Target, a DUF2267 domain-containing protein from Streptomyces: MTVTTVTTTQDRATATTPGAGVDADGWPALIDAVRDAGQYPTRAEAERITRIVLSALGGHVTGEERVDLARALPAEAARVIASQIPATRPLTAAEFVDSVAARIEGATPATARWDVSSVLSVLPPRVGKDLVNRILAELPPGYALLFGLPELTRAA

Starting nanobody: EVQLAESGGGLVEPGGSLRLSCAASGRIRYILIFGWGRQAPGKQRELVATILGEVNTNYVDSVKGRFTISRDNAKNTVYLQMNSLKPEDTAVYYCNAMFLDLSGVVKGSWGQGTQVTVSS

Predicted starting complex, target first:
């Protein structure tokens, strides 16, 4: 038997809670997707990075998109996003990455960019590409690649 | 089902140059981020350079101005031009990619590594 594993693949199979947010995959499944995308060695590290990046995202999504995002995510993710005070001025994509780096001990621009994309890029299949496109429409250029969507334009 | 194959490592004198290459193959729709990490003996692996899309690059301070990351999307290949090499650059260098697979799932992968040794 390998060291990894046997109980973690089905940790959350039993929970069906009325009144939770829309939870097609649940919080554990979101964390597993982030762990896989970011190649994090532990689930705990993936969860910590997820909370930091979602917290930063919560400062940049407003209006109907914020409500729709919270409804489309697991309840724990929605709470992290909802607990943030939205910024009055959206950060550039580079400033957003820097803001995440500031929250992670020992981060570099390279690792923070990786961490940001590890979390944001798992969102479109979970919340829907149309919602992500509406979010991107309100943000400066450069965020599409952070969300795992190809950037098709050459305009800066 | 994605493979990253590094090449270009070797032994070089201080002040010398090397160019690393890494080709990605397999079930890939789009590579979001290429990166180069390195691991010296007894240390943790660390990313030292990344490229997001085609032009958005970042470097750790210790290599800034000496290393240049670039990519060729037609070949799904990333490069690391390493100039003015120092003994402290000695490490195994790993290619790293975060990509969208053909099923629309985002995944990460590391290559096998290529040794770079800088010594007189």
């Amino acid at each position: 038997m390998t060291v990894t594993t046997v109980t973690t693949t089905q940790d959350r199979a039993t929970a069906t809670t009325p009144g939770a947010g829309v939870d097609a995959d649940g919080w554990p499944a979101l964390i597993d997707a982030v762990r896989d995308a970011g190649q994090y060695p532990t689930r705990a590290e993936a969860e910590r990075i997820t909370r930091i990046v979602l917290s930063a995202l919560g400062g940049h999504v407003t209006g109907e998109e914020r409500v729709d995002l919270a409804r489309a995510l697991p309840a724990e993710a929605a709470r992290v996003i909802a607990s943030q005070i939205p910024a009055t001025r959206p950060l550039t994509a580079a400033e957003f990455v820097d803001s995440v780096a500031a929250r992670i001990e020992g981060a570099t621009p390279a690792t923070a960019r990786w961490d940001v994309s590890s979390v944001l890029s798992v969102l479109p299949p979970r919340v829907g590409k149309d919602l992500v496109n509406r979010i991107l429409a309100e943000l400066p250029p450069g965020y599409a690649l952070l969300f795992g969507l190809p950037e098709l334009t050459r305009a800066a | 089902e994605v493979q990253l194959a590094e090449s270009g490592g070797g032994l070089v004198e201080p002040g010398g140059s090397l160019r690393l290459s890494c080709a990605a193959s397999g079930r890939i729709r789009y590579i979001l981020i290429f990166g180069w990490g390195r691991q010296a003996p007894g240390k943790q692996r660390e990313l030292v350079a990344t490229i997001l899309g085609e032009v958005n690059t970042n470097y750790v301070d210790s290599v800034k101005g000496r290393f240049t990351i670039s990519r060729d999307n037609a070949k799904n290949t990333v490069y690391l031009q390493m100039n003015s090499l120092k003994p402290e650059d000695t490490a195994v260098y790993y290619c790293n990619a975060m990509f969208l697979d053909l099923s629309g799932v985002v995944k990460g992968s590391w290559g096998q590594g290529t040794q770079v040794t800088v010594s007189s």

The site centres on the target's helical stretch from Pro109 to Ser121, where Trp114 meets binder Ile33, Leu47, Asn96 and Met98. Target Gln39 lies against the end of CDR3, while target Leu145, Gly148 and Pro150 face CDR1 and CDR2. Numbering is sequential along each chain, with no antibody scheme. Every structure and every effect on binding here is a computed prediction, not a measurement.

## Round 1: Asn58 and Ser109

Asn58 to Tyr in CDR2, with Ser109 to Phe in CDR3, is predicted to impair binding. Originally Asn58 rests against target Pro109, and Ser109 grazes target Gln39. The variant cannot be placed reliably, so crowding by the new rings is only a guess. The starting design remains the baseline.

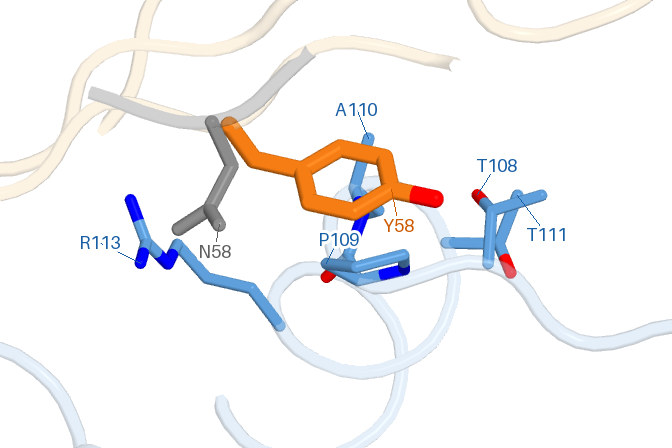
Asn58 to Tyr, overlaid on the baseline pose, with the old side chain gray, the new one orange, and target residues including Pro109 and Arg113 blue. Each close-up shows one of several predicted models, with close polar atoms joined by dashes; the text follows the consensus of the predictions, so the two can differ.

## Round 2: Ala97 and Val106

With Ala97 to Tyr and Val106 to Asn, both in CDR3, predicted affinity falls sharply. Ala97 only brushes target Trp114, and Val106 sits against target Ser121. No dependable pose emerges to separate the added bulk at 97 from the added polarity at 106.

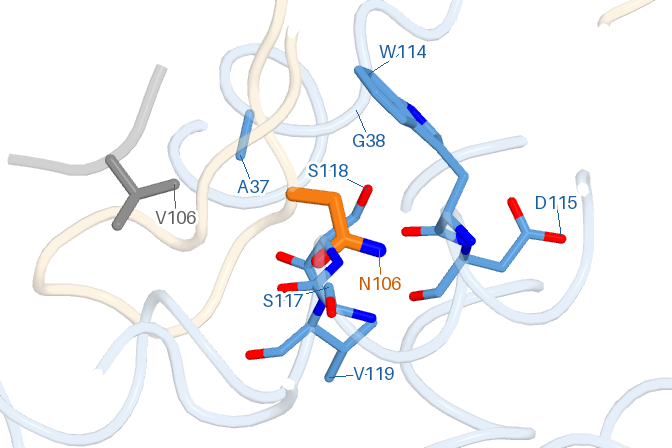
Val106 to Asn, overlaid on the baseline pose near target Ala37, Ser117 and Ser118.

## Round 3: Tyr30 and Met98

Tyr30 to Glu in CDR1 and Met98 to Arg in CDR3 are together expected to hurt badly. Tyr30 normally covers target Pro150, while Met98 lies across target Trp114, Ser117 and Ser118. Burying charges there may be costly, though the variant's placement is uncertain.

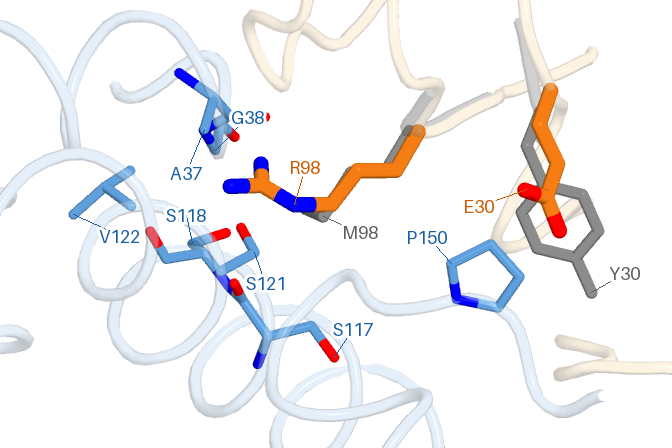
Met98 to Arg and Tyr30 to Glu, overlaid on the baseline pose near target Ser117, Ser118 and Pro150.

## Round 4: Gly53 and Asn96

Predicted affinity rises greatly with Gly53 to Asp in CDR2 and Asn96 to Arg in CDR3, and both enter the baseline. Position 53 still skims target Leu145, and 96 still meets target Trp114. Binder Leu47 loses contact with that tryptophan, and binder Trp110 with target Gln39. Arginine's flat, charged tip suits an aromatic ring, which may explain the gain, but neither mutation is tested alone.

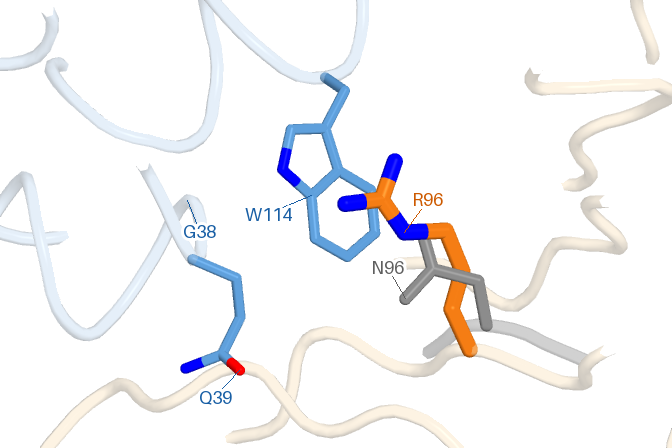
Asn96 to Arg beside target Gly38, Gln39 and Trp114.

## Round 5: Tyr30 and Leu32

A CDR1 variant with Tyr30 to Val and Leu32 to Glu is predicted to bind much more weakly. The shorter Val30 loses target Pro150. Glu32 keeps leucine's contact with target Gly148, but glycine offers no countercharge. Either change could be responsible, and the return of binder Trp110 to target Gln39 does not compensate.

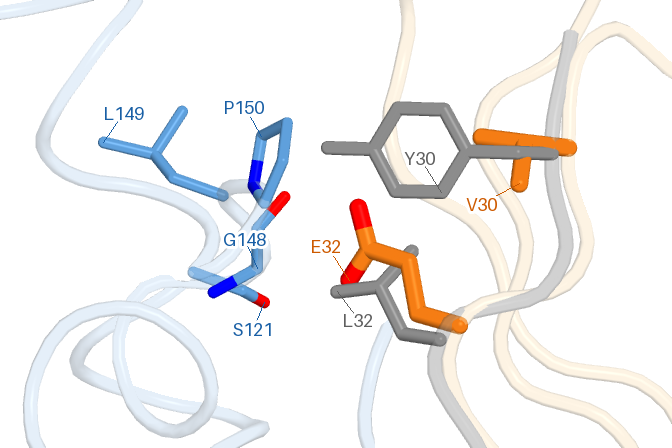
Leu32 to Glu and Tyr30 to Val beside target Gly148, Leu149 and Pro150.

## Round 6: Leu52 and Gly108

Leu52 to Met in CDR2, paired with Gly108 to Asp in CDR3, is predicted to impair binding severely. Leu52 lies against target Arg113 and Leu145. The Gly108 backbone hydrogen-bonds to target Gln39 and the backbone of target Asp36. Such a close approach may leave no room for a side chain, but the variant gives no reliable pose to confirm this.

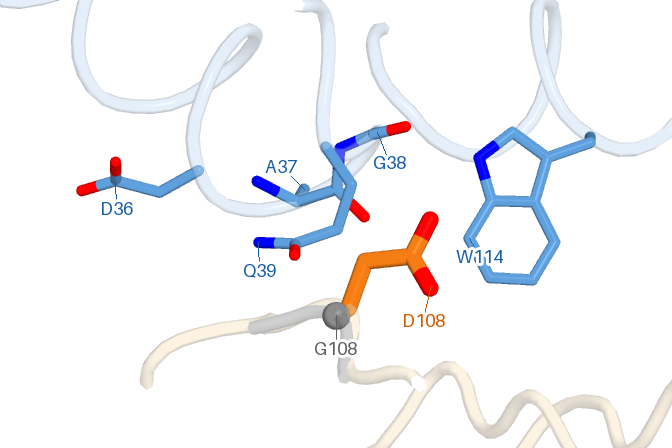
Gly108 to Asp, overlaid on the baseline pose near target Asp36, Ala37 and Gln39.

## Round 7: Val106

Val106 to Ile, on its own, is expected to hurt. Isoleucine keeps valine's contact with target Ser121 and also reaches target Ala37. The contacts do not explain the loss, a reminder that touching more of the target need not help.

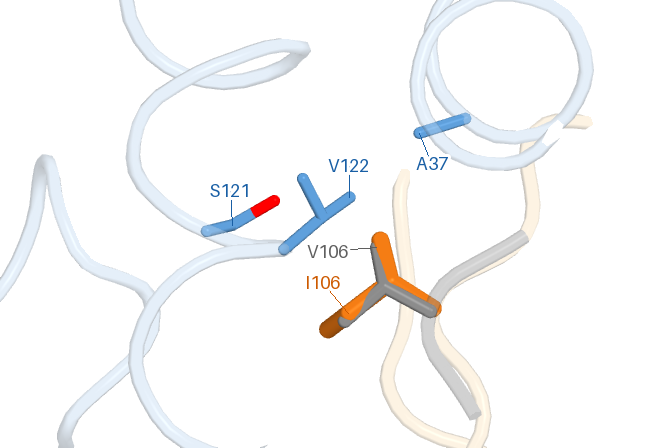
Val106 to Ile beside target Ala37, Ser121 and Val122.

## Round 8: Tyr30 and Arg96

Predicted affinity falls with Tyr30 to Ile and Arg96 to Lys. Ile30 only grazes target Pro150, which tyrosine covers. Lys96 stays on target Trp114, keeping the charge without arginine's flat tip, and binder Trp110 regains target Gln39. Poorer packing at either mutated position could account for the drop.

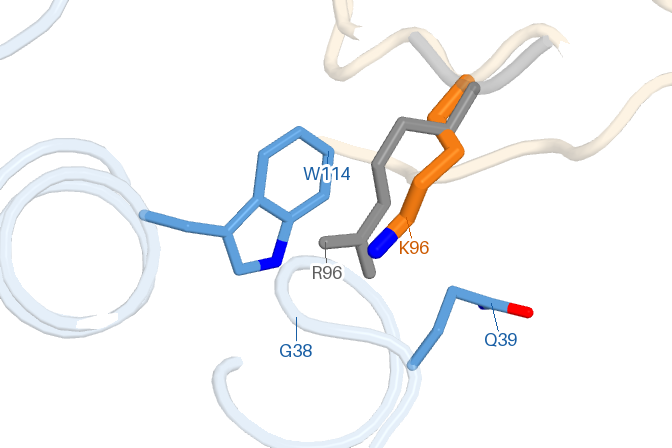
Arg96 to Lys beside target Gly38, Gln39 and Trp114.

## Round 9: Arg96 and Ser109

Reverting Arg96 to Asn while changing Ser109 to Ile is expected to hurt greatly. In the baseline, Arg96 lies on target Trp114 and Ser109 brushes target Gln39, whereas the variant has no trustworthy placement. This fits a role for arginine, but the starting design docks with Asn96, so Ile109 may share the blame.

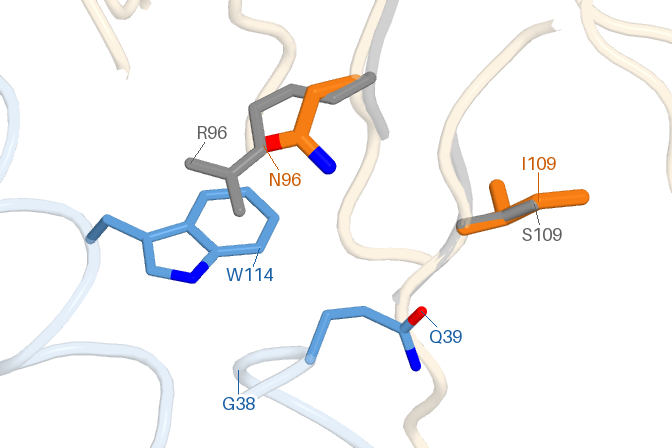
Arg96 to Asn and Ser109 to Ile beside target Gly38, Gln39 and Trp114.

## Round 10: Arg96 and Met98

With Arg96 to Tyr and Met98 to Ile, the nanobody is predicted to bind far more weakly. Both original side chains are long and flexible, and both meet target Trp114. A rigid ring and a branched chain may fit around it poorly, although the new contacts cannot be read with confidence.

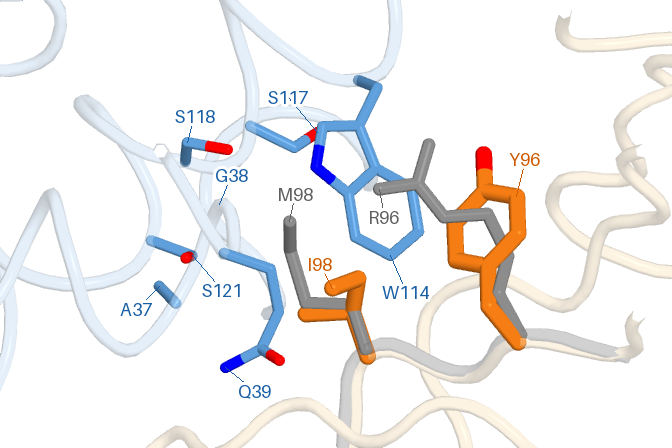
Met98 to Ile and Arg96 to Tyr, overlaid on the baseline pose near target Trp114, Ser117 and Ser118.

## Round 11: Asn56 and Asn58

Asn56 to Met and Asn58 to Asp, both in CDR2, are predicted to improve binding and join the baseline. Asn56 by now has no steady partner, whereas Met56 lies against target Arg113. Asp58 keeps the contacts with target Pro109 and Ala110 and adds a salt bridge to that same arginine. Engaging Arg113 probably drives the gain, though each mutation's share is unknown.

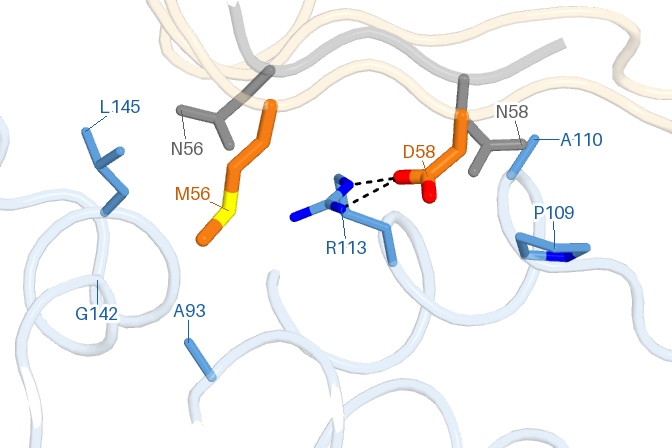
Asn58 to Asp and Asn56 to Met beside target Pro109, Ala110 and Arg113.

## Round 12: Met98 and Val106

Met98 to Leu with Val106 to Ile makes predicted affinity fall steeply. Leu98 keeps target Trp114 and Ser117 but trades Ser118 for Ala37, while Ile106 stays on target Ser121. Ile106 alone is unfavorable in round 7, on an earlier baseline. The larger loss here suggests that leucine also fits less well than unbranched methionine.

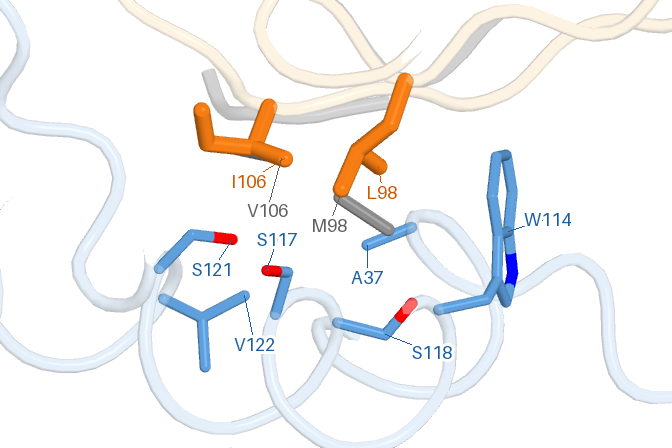
Met98 to Leu and Val106 to Ile beside target Ala37, Trp114, Ser118 and Ser121.

## Round 13: Val106

The single mutation Val106 to Tyr is expected to help, and it is carried forward. Tyrosine retains target Ser121 and extends to target Gly148, touching it and hydrogen-bonding to its backbone. Reach combined with a polar tip probably makes the difference, since valine, isoleucine and asparagine are all shorter.

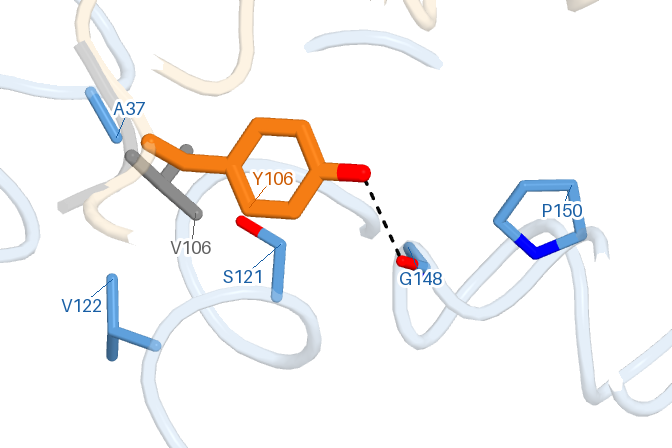
Val106 to Tyr beside target Ser121, Gly148 and Pro150.

## Round 14: Leu32 and Arg96

Leu32 to Gly together with Arg96 to His is predicted to impair binding heavily. Leu32 covers target Leu145 and Gly148, and Arg96 now hydrogen-bonds to the target's Gly38 backbone while lying on Trp114. Glycine removes a hydrophobic side chain, and histidine is shorter than arginine and mostly neutral. Either could matter, but the variant's pose is unresolved.

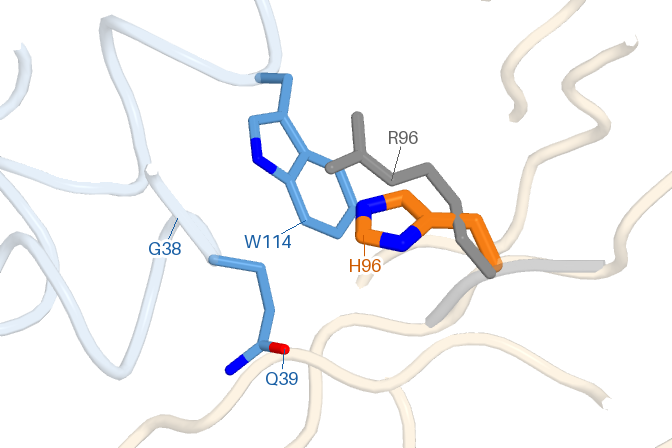
Arg96 to His, overlaid on the baseline pose near target Gly38, Gln39 and Trp114.

## Round 15: Tyr30

With Tyr30 to Arg alone, the design is predicted to bind much more weakly. Packing against target Pro150 gives way to a hydrogen bond with the target's Gly148 backbone, and the binder shifts. An aromatic ring against proline seems to be worth more, consistent with the losses in variants carrying Glu, Val or Ile here.

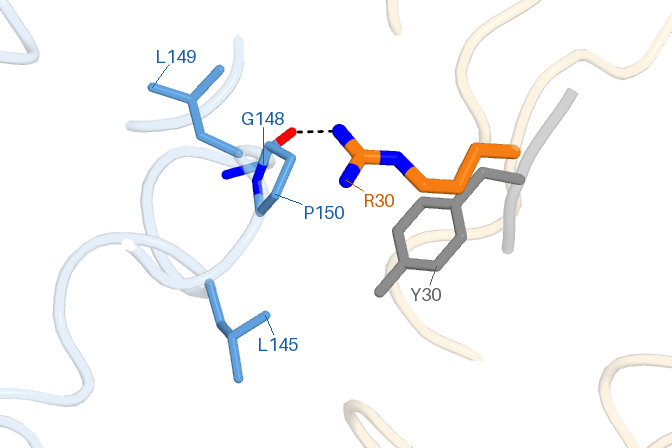
Tyr30 to Arg beside target Leu145, Gly148 and Pro150.

## What the predictions favor

The best design is the baseline from round 13: EVQLAESGGGLVEPGGSLRLSCAASGRIRYILIFGWGRQAPGKQRELVATILDEVMTDYVDSVKGRFTISRDNAKNTVYLQMNSLKPEDTAVYYCRAMFLDLSGVYKGSWGQGTQVTVSS

It carries Gly53 to Asp, Asn56 to Met, Asn58 to Asp, Asn96 to Arg and Val106 to Tyr. Its interface is confidently modelled, and it is predicted to bind far more tightly than the start.

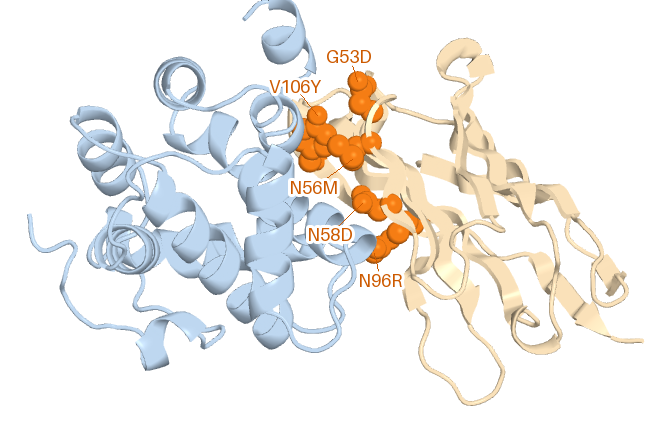
The final complex, with the target pale blue, the binder pale orange and the side chains that differ from the start as orange spheres.

The predictions favor surrounding target Trp114 with hydrophobic Ile33 and the long side chains of Arg96 and Met98. Every variant replacing either of the last two fares worse, though always alongside another mutation. Target Arg113 appears to suit an acid at binder position 58, with nonpolar packing from Leu52 and Met56. Binder Asp53 ends up against target Leu145, but its own contribution is unknown.

Around target Leu145, Gly148 and Pro150, the preferred binder residues are an aromatic at 30, a hydrophobic leucine at 32 and a tyrosine at 106 that reaches the target backbone. Binder position 108 is probably best left as glycine, whose backbone hydrogen-bonds to target Asp36, Ala37 and Gln39.

The predictions argue most directly against Arg at binder position 30 and Ile at 106. Paired mutations also caution against charge at 32 or 98, branched replacements for Met98 and bulk at 97 or 109.